Side-chain changes in a minibinder against ribosomal protein uL23

The target is large ribosomal subunit protein uL23.

Target sequence: MIREERLLKVILAPHISEKSTVNAEKHNTVVFRVAIDATKAEIKAAVAKLFEVEVESVRTLVSKGKTKRTGGRVGRRSDWKKAYVTLAAGADIDFVGGAE

Starting binder sequence: SRAERILRLLARFFEFMHADARLDGMALYPPEIEARVDGDRGVLRLRMTDRSGNALAMRVRVRDGRPELEVLRLDPVFEDIRERFSEMVEFFAQ

Predicted starting complex, target first:
């Protein structure tokens, strides 16, 4: 089974963009930035663990890293993986907080 | 409550990032996490400090189900962690 230490490394951040909003359009699909080497199984387990929700499916694609300037320095972030995580019917990441 | 749920998840994500940073070799003190929830309002205070004295300190306030982040201290070593946390807060603010 997937080790707990590995799951800590999988989910990097939620990814919010105009394109991801259209795909998510309230159909229970959330987009995350994940480790480049994360598998669908690892992503599914990590999201379920972190958000305490049931995950129906995961789709992934690799995205190109962008150039970053901070304080006059120039660097480039590594390529990253985008995960489209579809939650089970009735599940909602921000819904559960208000229920018993 | 929604406030309690949001703050619990944000605290857990902070703990995930702290644990991952330690596994990657950062010399961090135990994370400092304090939460207070009153009905549908709440405050979460978070601090991460390394042995060199670098720190990340943040406060999240939830009102009307919306979290708002205030960064109280940010040393450069923690910039990526702060950025990731900010994105997670914004996820729950939508």
């Amino acid at each position: 089974m997937i080790r707990e230490e590995r799951l800590l490394k999988v989910i990097l951040a939620p990814h919010i963009s105009e394109k991801s909003t259209v795909n998510a359009e309230k159909h229970n699909t959330v987009v995350f930035r994940v480790a480049i080497d994360a598998t669908k199984a690892e992503i599914k387990a990590a999201v379920a663990k972190l958000f305490e929700v049931e995950v129906e499916s995961v789709r992934t694609l690799v995205s190109k890293g962008k150039t970053k300037r901070t304080g006059g320095r120039v660097g480039r972030r590594s390529d990253w993986k985008k995960a489209y995580v579809t939650l089970a019917a009735g599940a909602d990441i921000d819904f559960v907080g208000g229920a018993e | 409550s929604r406030a309690e749920r949001i703050l619990r998840l944000l605290a857990r994500f902070f703990e995930f990032m702290h644990a991952d940073a330690r596994l990657d070799g950062m010399a961090l003190y135990p994370p400092e996490i304090e939460a207070r929830v009153d009905g549908d309002r709440g405050v979460l205070r978070l601090r991460m400090t390394d042995r060199s004295g670098n720190a990340l300190a943040m406060r999240v306030r939830v009102r009307d189900g919306r979290p708002e982040l205030e960064v109280l201290r940010l040393d450069p070593v923690f910039e990526d962690i702060r950025e990731r946390f900010s994105e997670m807060v914004e996820f729950f603010a939508q």

Every structure and binding effect described here is a computational prediction, not a measurement.

The first variant, R84K/E90D, changes the binder's second helix. Arg84 hydrogen-bonds to the backbone of target Ile11 and Leu12 and rests against Leu12, while Glu90 grazes target Ile16. The variant's affinity is estimated to be lower than that of the starting design, which remains the running best. The variant cannot be placed reliably on the target. Lysine may fail to reproduce arginine's hydrogen bonds, but the effects of the two changes cannot be separated.

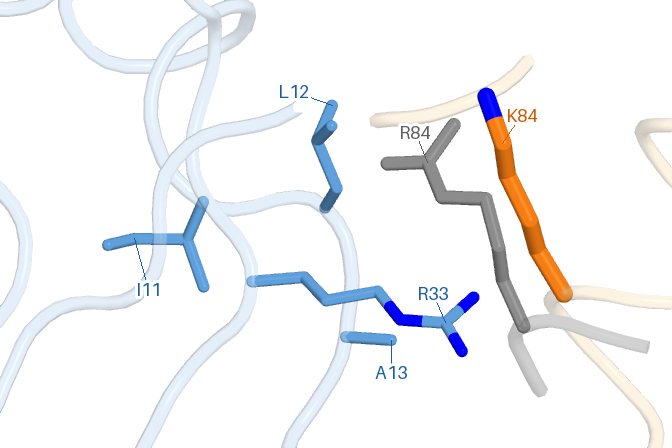
R84K near target Ile11, Leu12, Ala13 and Arg33, with the old side chain gray, the new one orange and target residues blue. In every panel, a dashed line is a polar contact in that particular model; a bond that most other predictions lack is treated as absent in the text.

L9I alters a first-helix leucine that lies against target Phe51. The modeled complex suggests that this change greatly tightens binding, and it is carried forward. Ile9 touches target Leu50 as well as Phe51, and binder Arg5 gains contact with target Phe95. Since the two side chains are equal in size, the gain probably comes from shape, with isoleucine's earlier branch fitting this hydrophobic patch better.

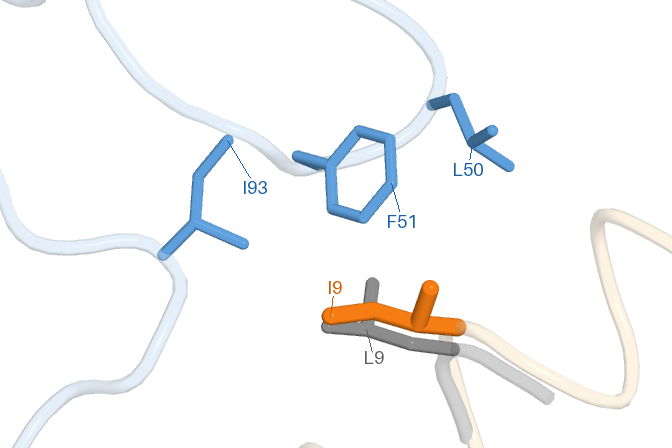
L9I with target Leu50, Phe51 and Ile93.

I9Y puts an aromatic ring at the same position, replacing the isoleucine that meets target Leu50 and Phe51. In silico, this should lower affinity sharply, so Ile9 stays. No dependable bound arrangement emerges, though a plausible reading is that tyrosine is too long for the space and brings a hydroxyl into nonpolar surroundings.

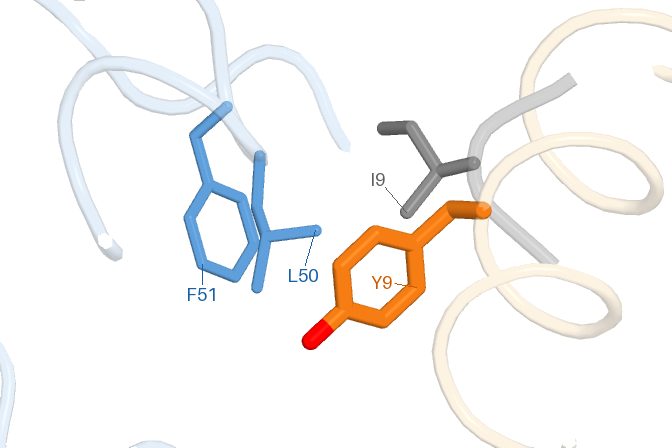
I9Y with target Leu50 and Phe51.

F13H acts one turn along the first helix, where Phe13 leans on target Leu50. If this change is engineered into the binder, the target is expected to find it a far looser partner, and Phe13 is kept. The histidine's contacts cannot be assigned with confidence. Its smaller, more polar ring is probably a poor cover for a leucine side chain.

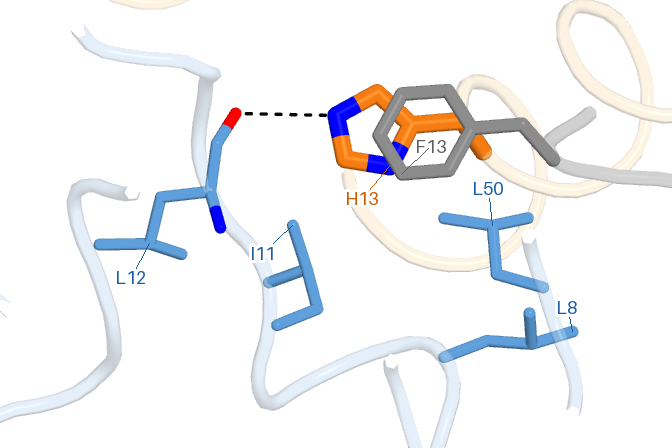
F13H with target Leu8, Ile11, Leu12 and Leu50.

R2H sits at the start of the first helix, where Arg2 hydrogen-bonds to the backbone of target Asp94 and Phe95. Set against the running best, the variant shows about the same predicted binding and is not adopted. His2 rests against Asp94 without those hydrogen bonds, which suggests that they add little or that the new contact makes up for them.

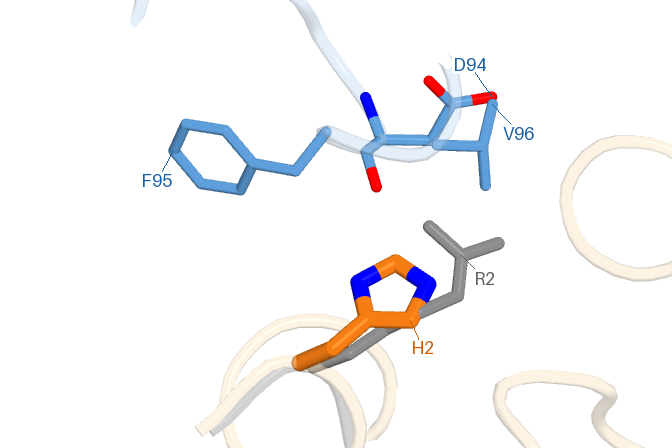
R2H with target Asp94, Phe95 and Val96.

I6M/E87L changes both helices. Ile6, in the first, has no persistent target contact, while Glu87, in the second, touches target Ala13 and forms a salt bridge with target Arg33. The variant's affinity is estimated to be higher than that of the running best, and both changes are carried forward. Leu87 gives up the salt bridge but covers target Ala13 and Pro14, and binder Glu90 settles against target Ile16. Met6 still makes no lasting contact. Better nonpolar packing by Leu87 is a possible explanation, but neither change is tested alone.

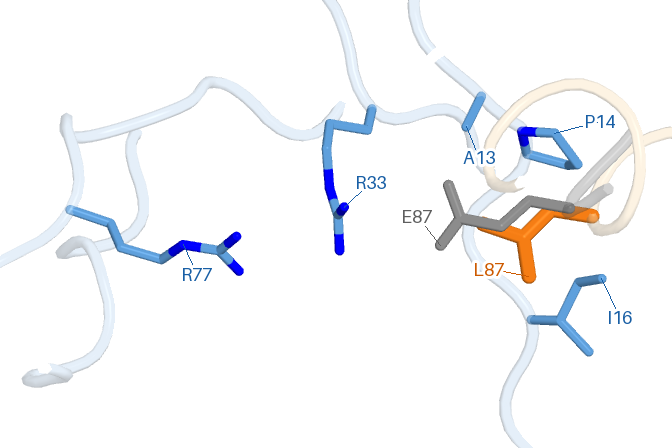
E87L with target Ala13, Pro14, Ile16, Arg33 and Arg77.

R8K replaces a first-helix arginine that forms a salt bridge with target Glu52. The modeled complex suggests that binding is essentially unchanged, and Arg8 stays. Lys8 keeps the bridge, so either positive side chain appears adequate. Binder Phe91 and Phe92 lose contact with target Ile93, and Phe92 also leaves target Phe51, at no evident cost.

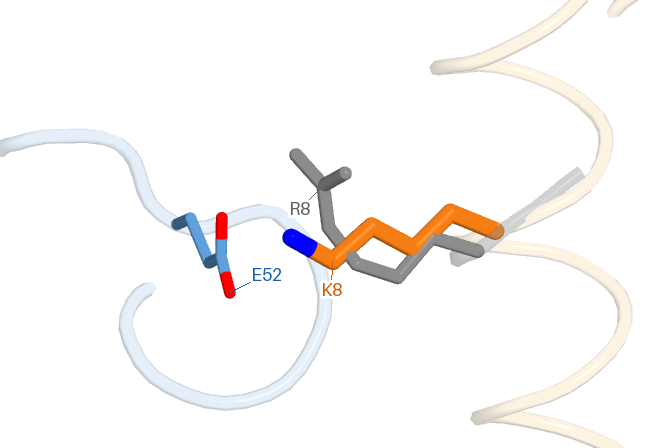
R8K with target Glu52.

F16W enlarges a first-helix ring that lies against target Leu8, Lys49 and Leu50. In silico, the change should raise affinity, and it joins the running best. Trp16 retains those neighbors and also reaches target Leu7 and Ala46, although binder Phe92 loses touch with target Ile93. The broader indole probably fills more of the surface between these helical stretches of the target.

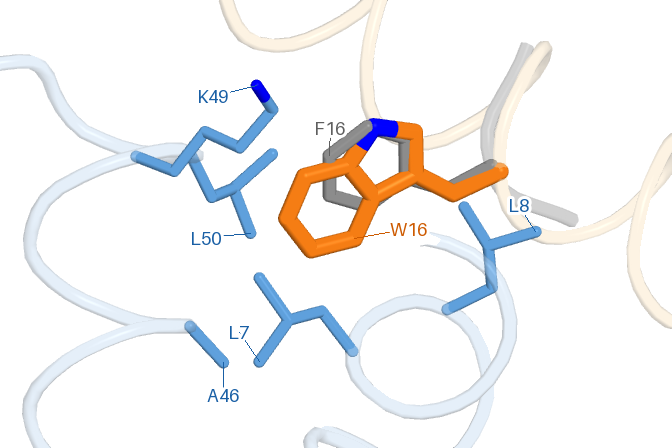
F16W with target Leu7, Leu8, Ala46, Lys49 and Leu50.

M88W brings tryptophan into the second helix, where Met88 touches target Pro14 and Phe51. With this change, the target is predicted to find the binder a much looser partner, so Met88 is retained. Trp88 meets target Ile11, Ala13, Pro14 and Phe32 but leaves Phe51. Binder Phe13 and Phe91 gain contact with target Phe51 and Ile16, respectively. However, binder Ile9 loses target Leu50, Trp16 loses target Ala46, and Arg84 loses its hydrogen bond to target Ile11. The rigid ring seems to make room for itself by disturbing the fit elsewhere.

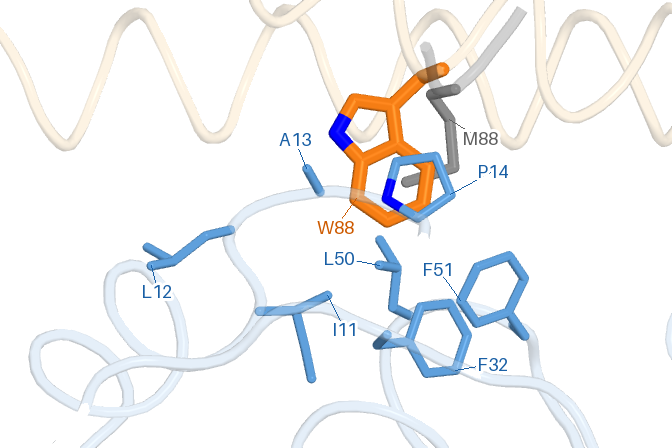
M88W with target Ile11, Leu12, Ala13, Pro14, Phe32, Leu50 and Phe51.

W16S puts a small polar residue in place of the tryptophan spanning target Leu7, Leu8, Ala46, Lys49 and Leu50. Compared with the running best, its computed binding is inferior, and Trp16 stays. Ser16 only brushes target Leu8, and binder Arg84 loses its hydrogen bond to target Ile11. Taken together, serine, phenylalanine and tryptophan suggest that this position rewards broad hydrophobic coverage.

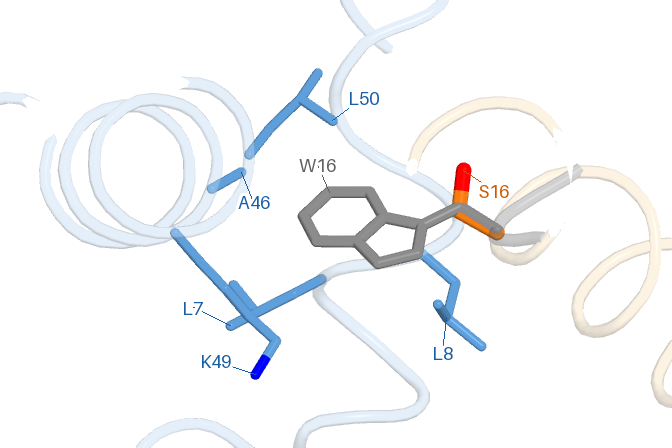
W16S with target Leu7, Leu8, Ala46, Lys49 and Leu50.

F92L changes a ring near the end of the second helix that contacts target Phe51 and Phe95. The variant's affinity is estimated to be close to that of the running best, which stands. Leu92 only skims target Phe51, Ile93 and Val96. Binder Arg8 gains packing with target Glu52, Asp20 meets target Leu8, and Arg12 hydrogen-bonds to the backbone of target Lys49. Meanwhile, binder Arg5 loses its salt bridge to target Glu52, and Arg84 its bond to target Ile11. These gains and losses may roughly cancel.

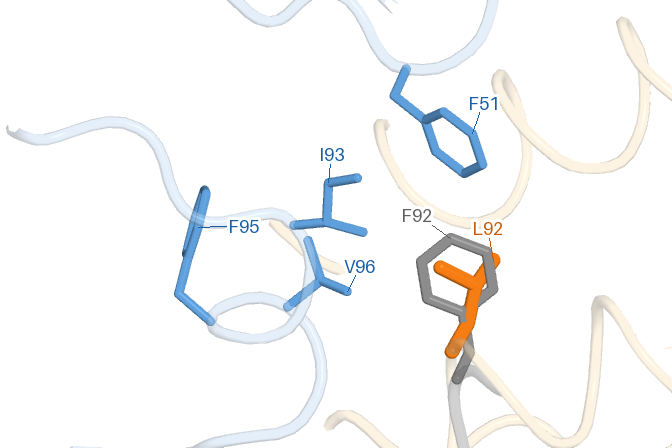
F92L with target Phe51, Ile93, Phe95 and Val96.

D20A/D24E alters two first-helix aspartates, each of which forms a salt bridge with target Lys9. The modeled complex suggests no appreciable change in binding, and neither change is kept. Ala20 rests on target Leu8, Glu24 hardly reaches Lys9, and binder Leu23 gains contact with that lysine. The salt bridges may be worth little in competition with water, or the added packing may offset their loss.

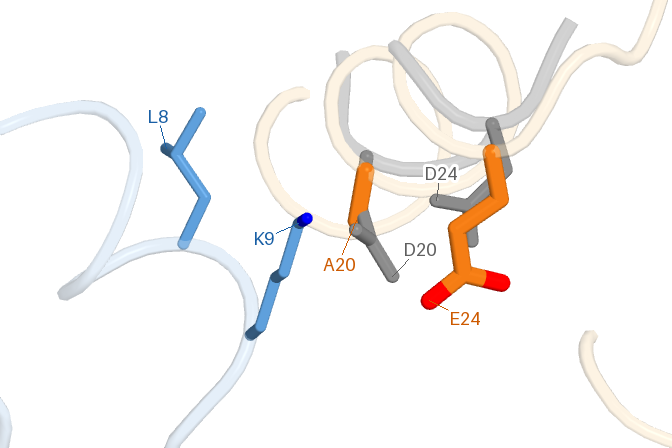
D20A/D24E with target Leu8 and Lys9.

R84L/F91K changes two second-helix residues: Arg84, which hydrogen-bonds to the backbone of target Ile11 and Leu12, and Phe91, which sits against target Pro14 and Val30. In silico, the pair should lower affinity greatly, and it is set aside. The complex is too uncertain to read contacts from. Leucine's side chain cannot donate hydrogen bonds, and lysine brings a charge to a nonpolar patch, so either or both could be responsible.

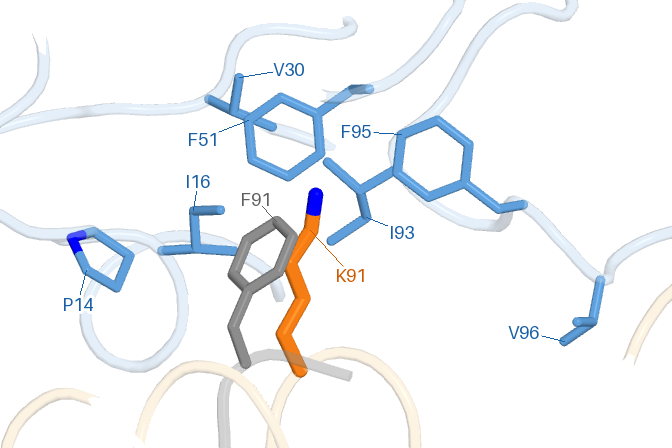
F91K with target Pro14, Ile16, Val30, Phe51, Ile93, Phe95 and Val96.

F92M substitutes a flexible side chain for the ring touching target Phe51 and Phe95. If it is built into the binder, the target is expected to find an about equally tight partner, so Phe92 remains. Met92 keeps only Phe95, while binder Arg2, Ala19 and Phe91 pick up target Gly97, Leu8 and Phe32, respectively. Along with F92L, this suggests that the position accepts several hydrophobic shapes.

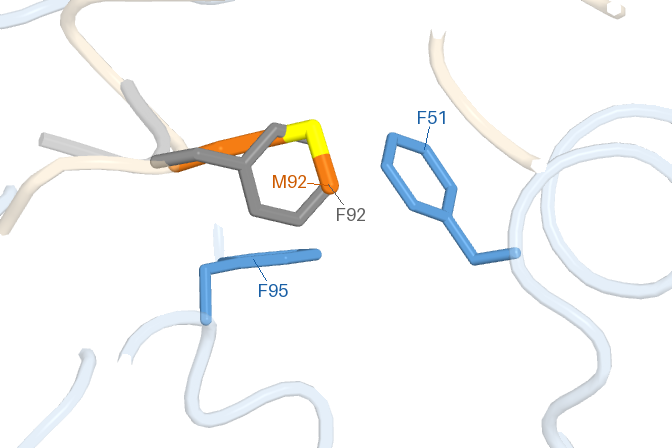
F92M with target Phe51 and Phe95.

R84I changes only the arginine that hydrogen-bonds to the backbone of target Ile11 and Leu12. Set against the running best, the variant's predicted binding is far inferior, and Arg84 is kept. Ile84 makes just glancing contact with target Leu12 and Ala13. Binder Leu87 loses target Ala13 and Arg5 loses its salt bridge to target Glu52, although binder Phe91 gains target Ile16. Arginine's reach and hydrogen-bonding head probably both matter, which agrees with the paired variants carrying lysine or leucine here.

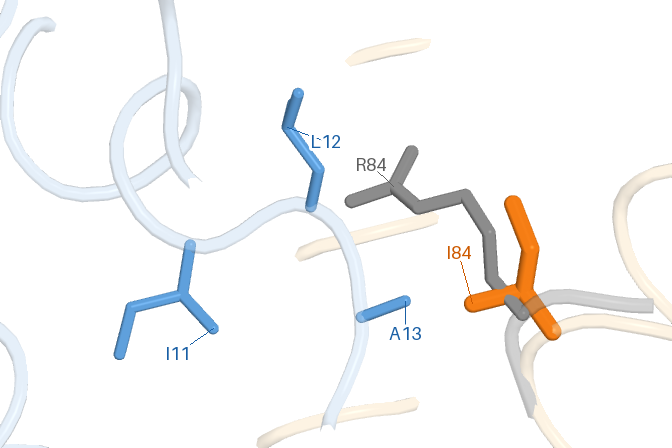
R84I with target Ile11, Leu12 and Ala13.

E90R reverses the charge of a second-helix residue lying against target Ile16. The variant's affinity is estimated to be similar to that of the running best, and Glu90 stays. Arg90 touches the same isoleucine, so the contact likely depends on the hydrocarbon stretch that both side chains offer, with little regard to charge.

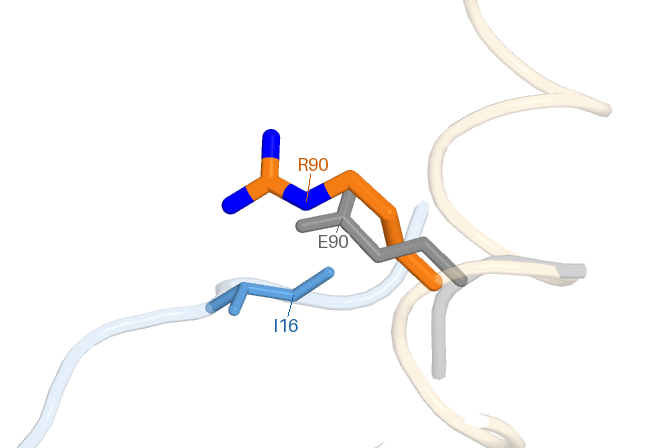
E90R with target Ile16.

R12H replaces a first-helix arginine that lies across target Leu50 and Glu52, hydrogen-bonding to the backbone of the former and forming a salt bridge with the latter. The modeled complex suggests that the change loosens binding, so Arg12 is retained. His12 has only faint contact with either residue. Being shorter and mostly uncharged, histidine presumably cannot supply the same polar interactions.

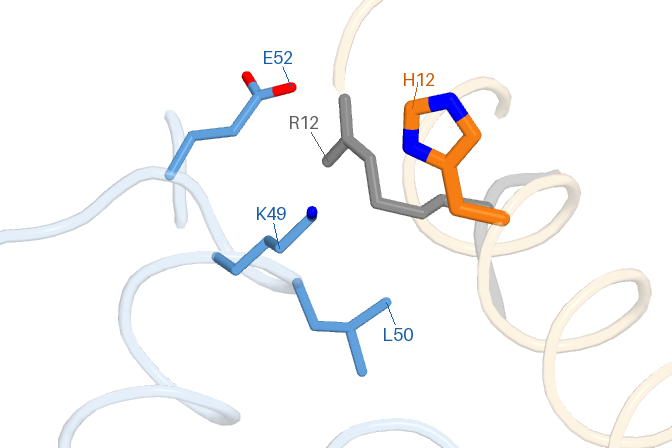
R12H with target Lys49, Leu50 and Glu52.

The best design overall carries I6M/L9I/F16W/E87L. It has a confidently modeled interface and is predicted to bind far better than the starting design.

Final binder sequence: SRAERMLRILARFFEWMHADARLDGMALYPPEIEARVDGDRGVLRLRMTDRSGNALAMRVRVRDGRPELEVLRLDPVFEDIRERFSLMVEFFAQ

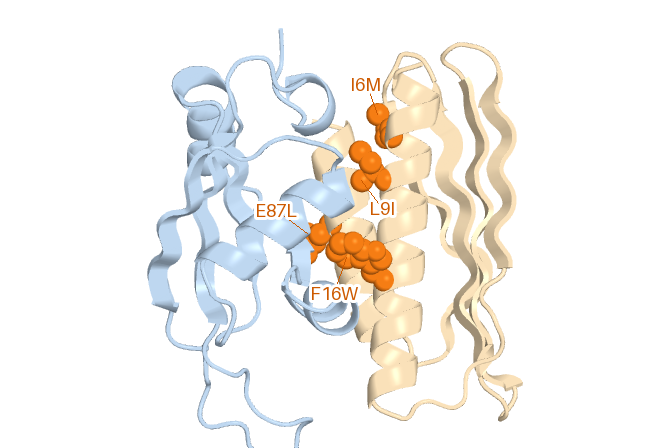
The final complex, with the target pale blue, the binder pale orange and the side chains that differ from the start shown as orange spheres.

The predictions favor a binder that covers the target's hydrophobic surface around Leu50 and Phe51 with closely fitted side chains. On the binder's first helix, that means isoleucine at position 9, phenylalanine at 13 and a broad tryptophan at 16 that extends toward target Leu7 and Ala46. On the second helix, it means a flexible methionine at 88 between target Pro14 and Phe51. Nonpolar Leu87 and Phe91 also appear suited to the surface around target Pro14, although the evidence for each comes from paired changes. Two binder arginines seem to supply the key polar contacts: Arg84 to the backbone of target Ile11 and Leu12, and Arg12 to target Glu52 and the Leu50 backbone.

Binder positions 2, 8, 20, 24, 90 and 92 tolerate the changes tried, though only positive residues are compared at 8 and only hydrophobic ones at 92. The predictions argue against bulky aromatic rings at 9 and 88, smaller polar residues at 13 and 16, and replacing either Arg12 or Arg84 with a shorter side chain.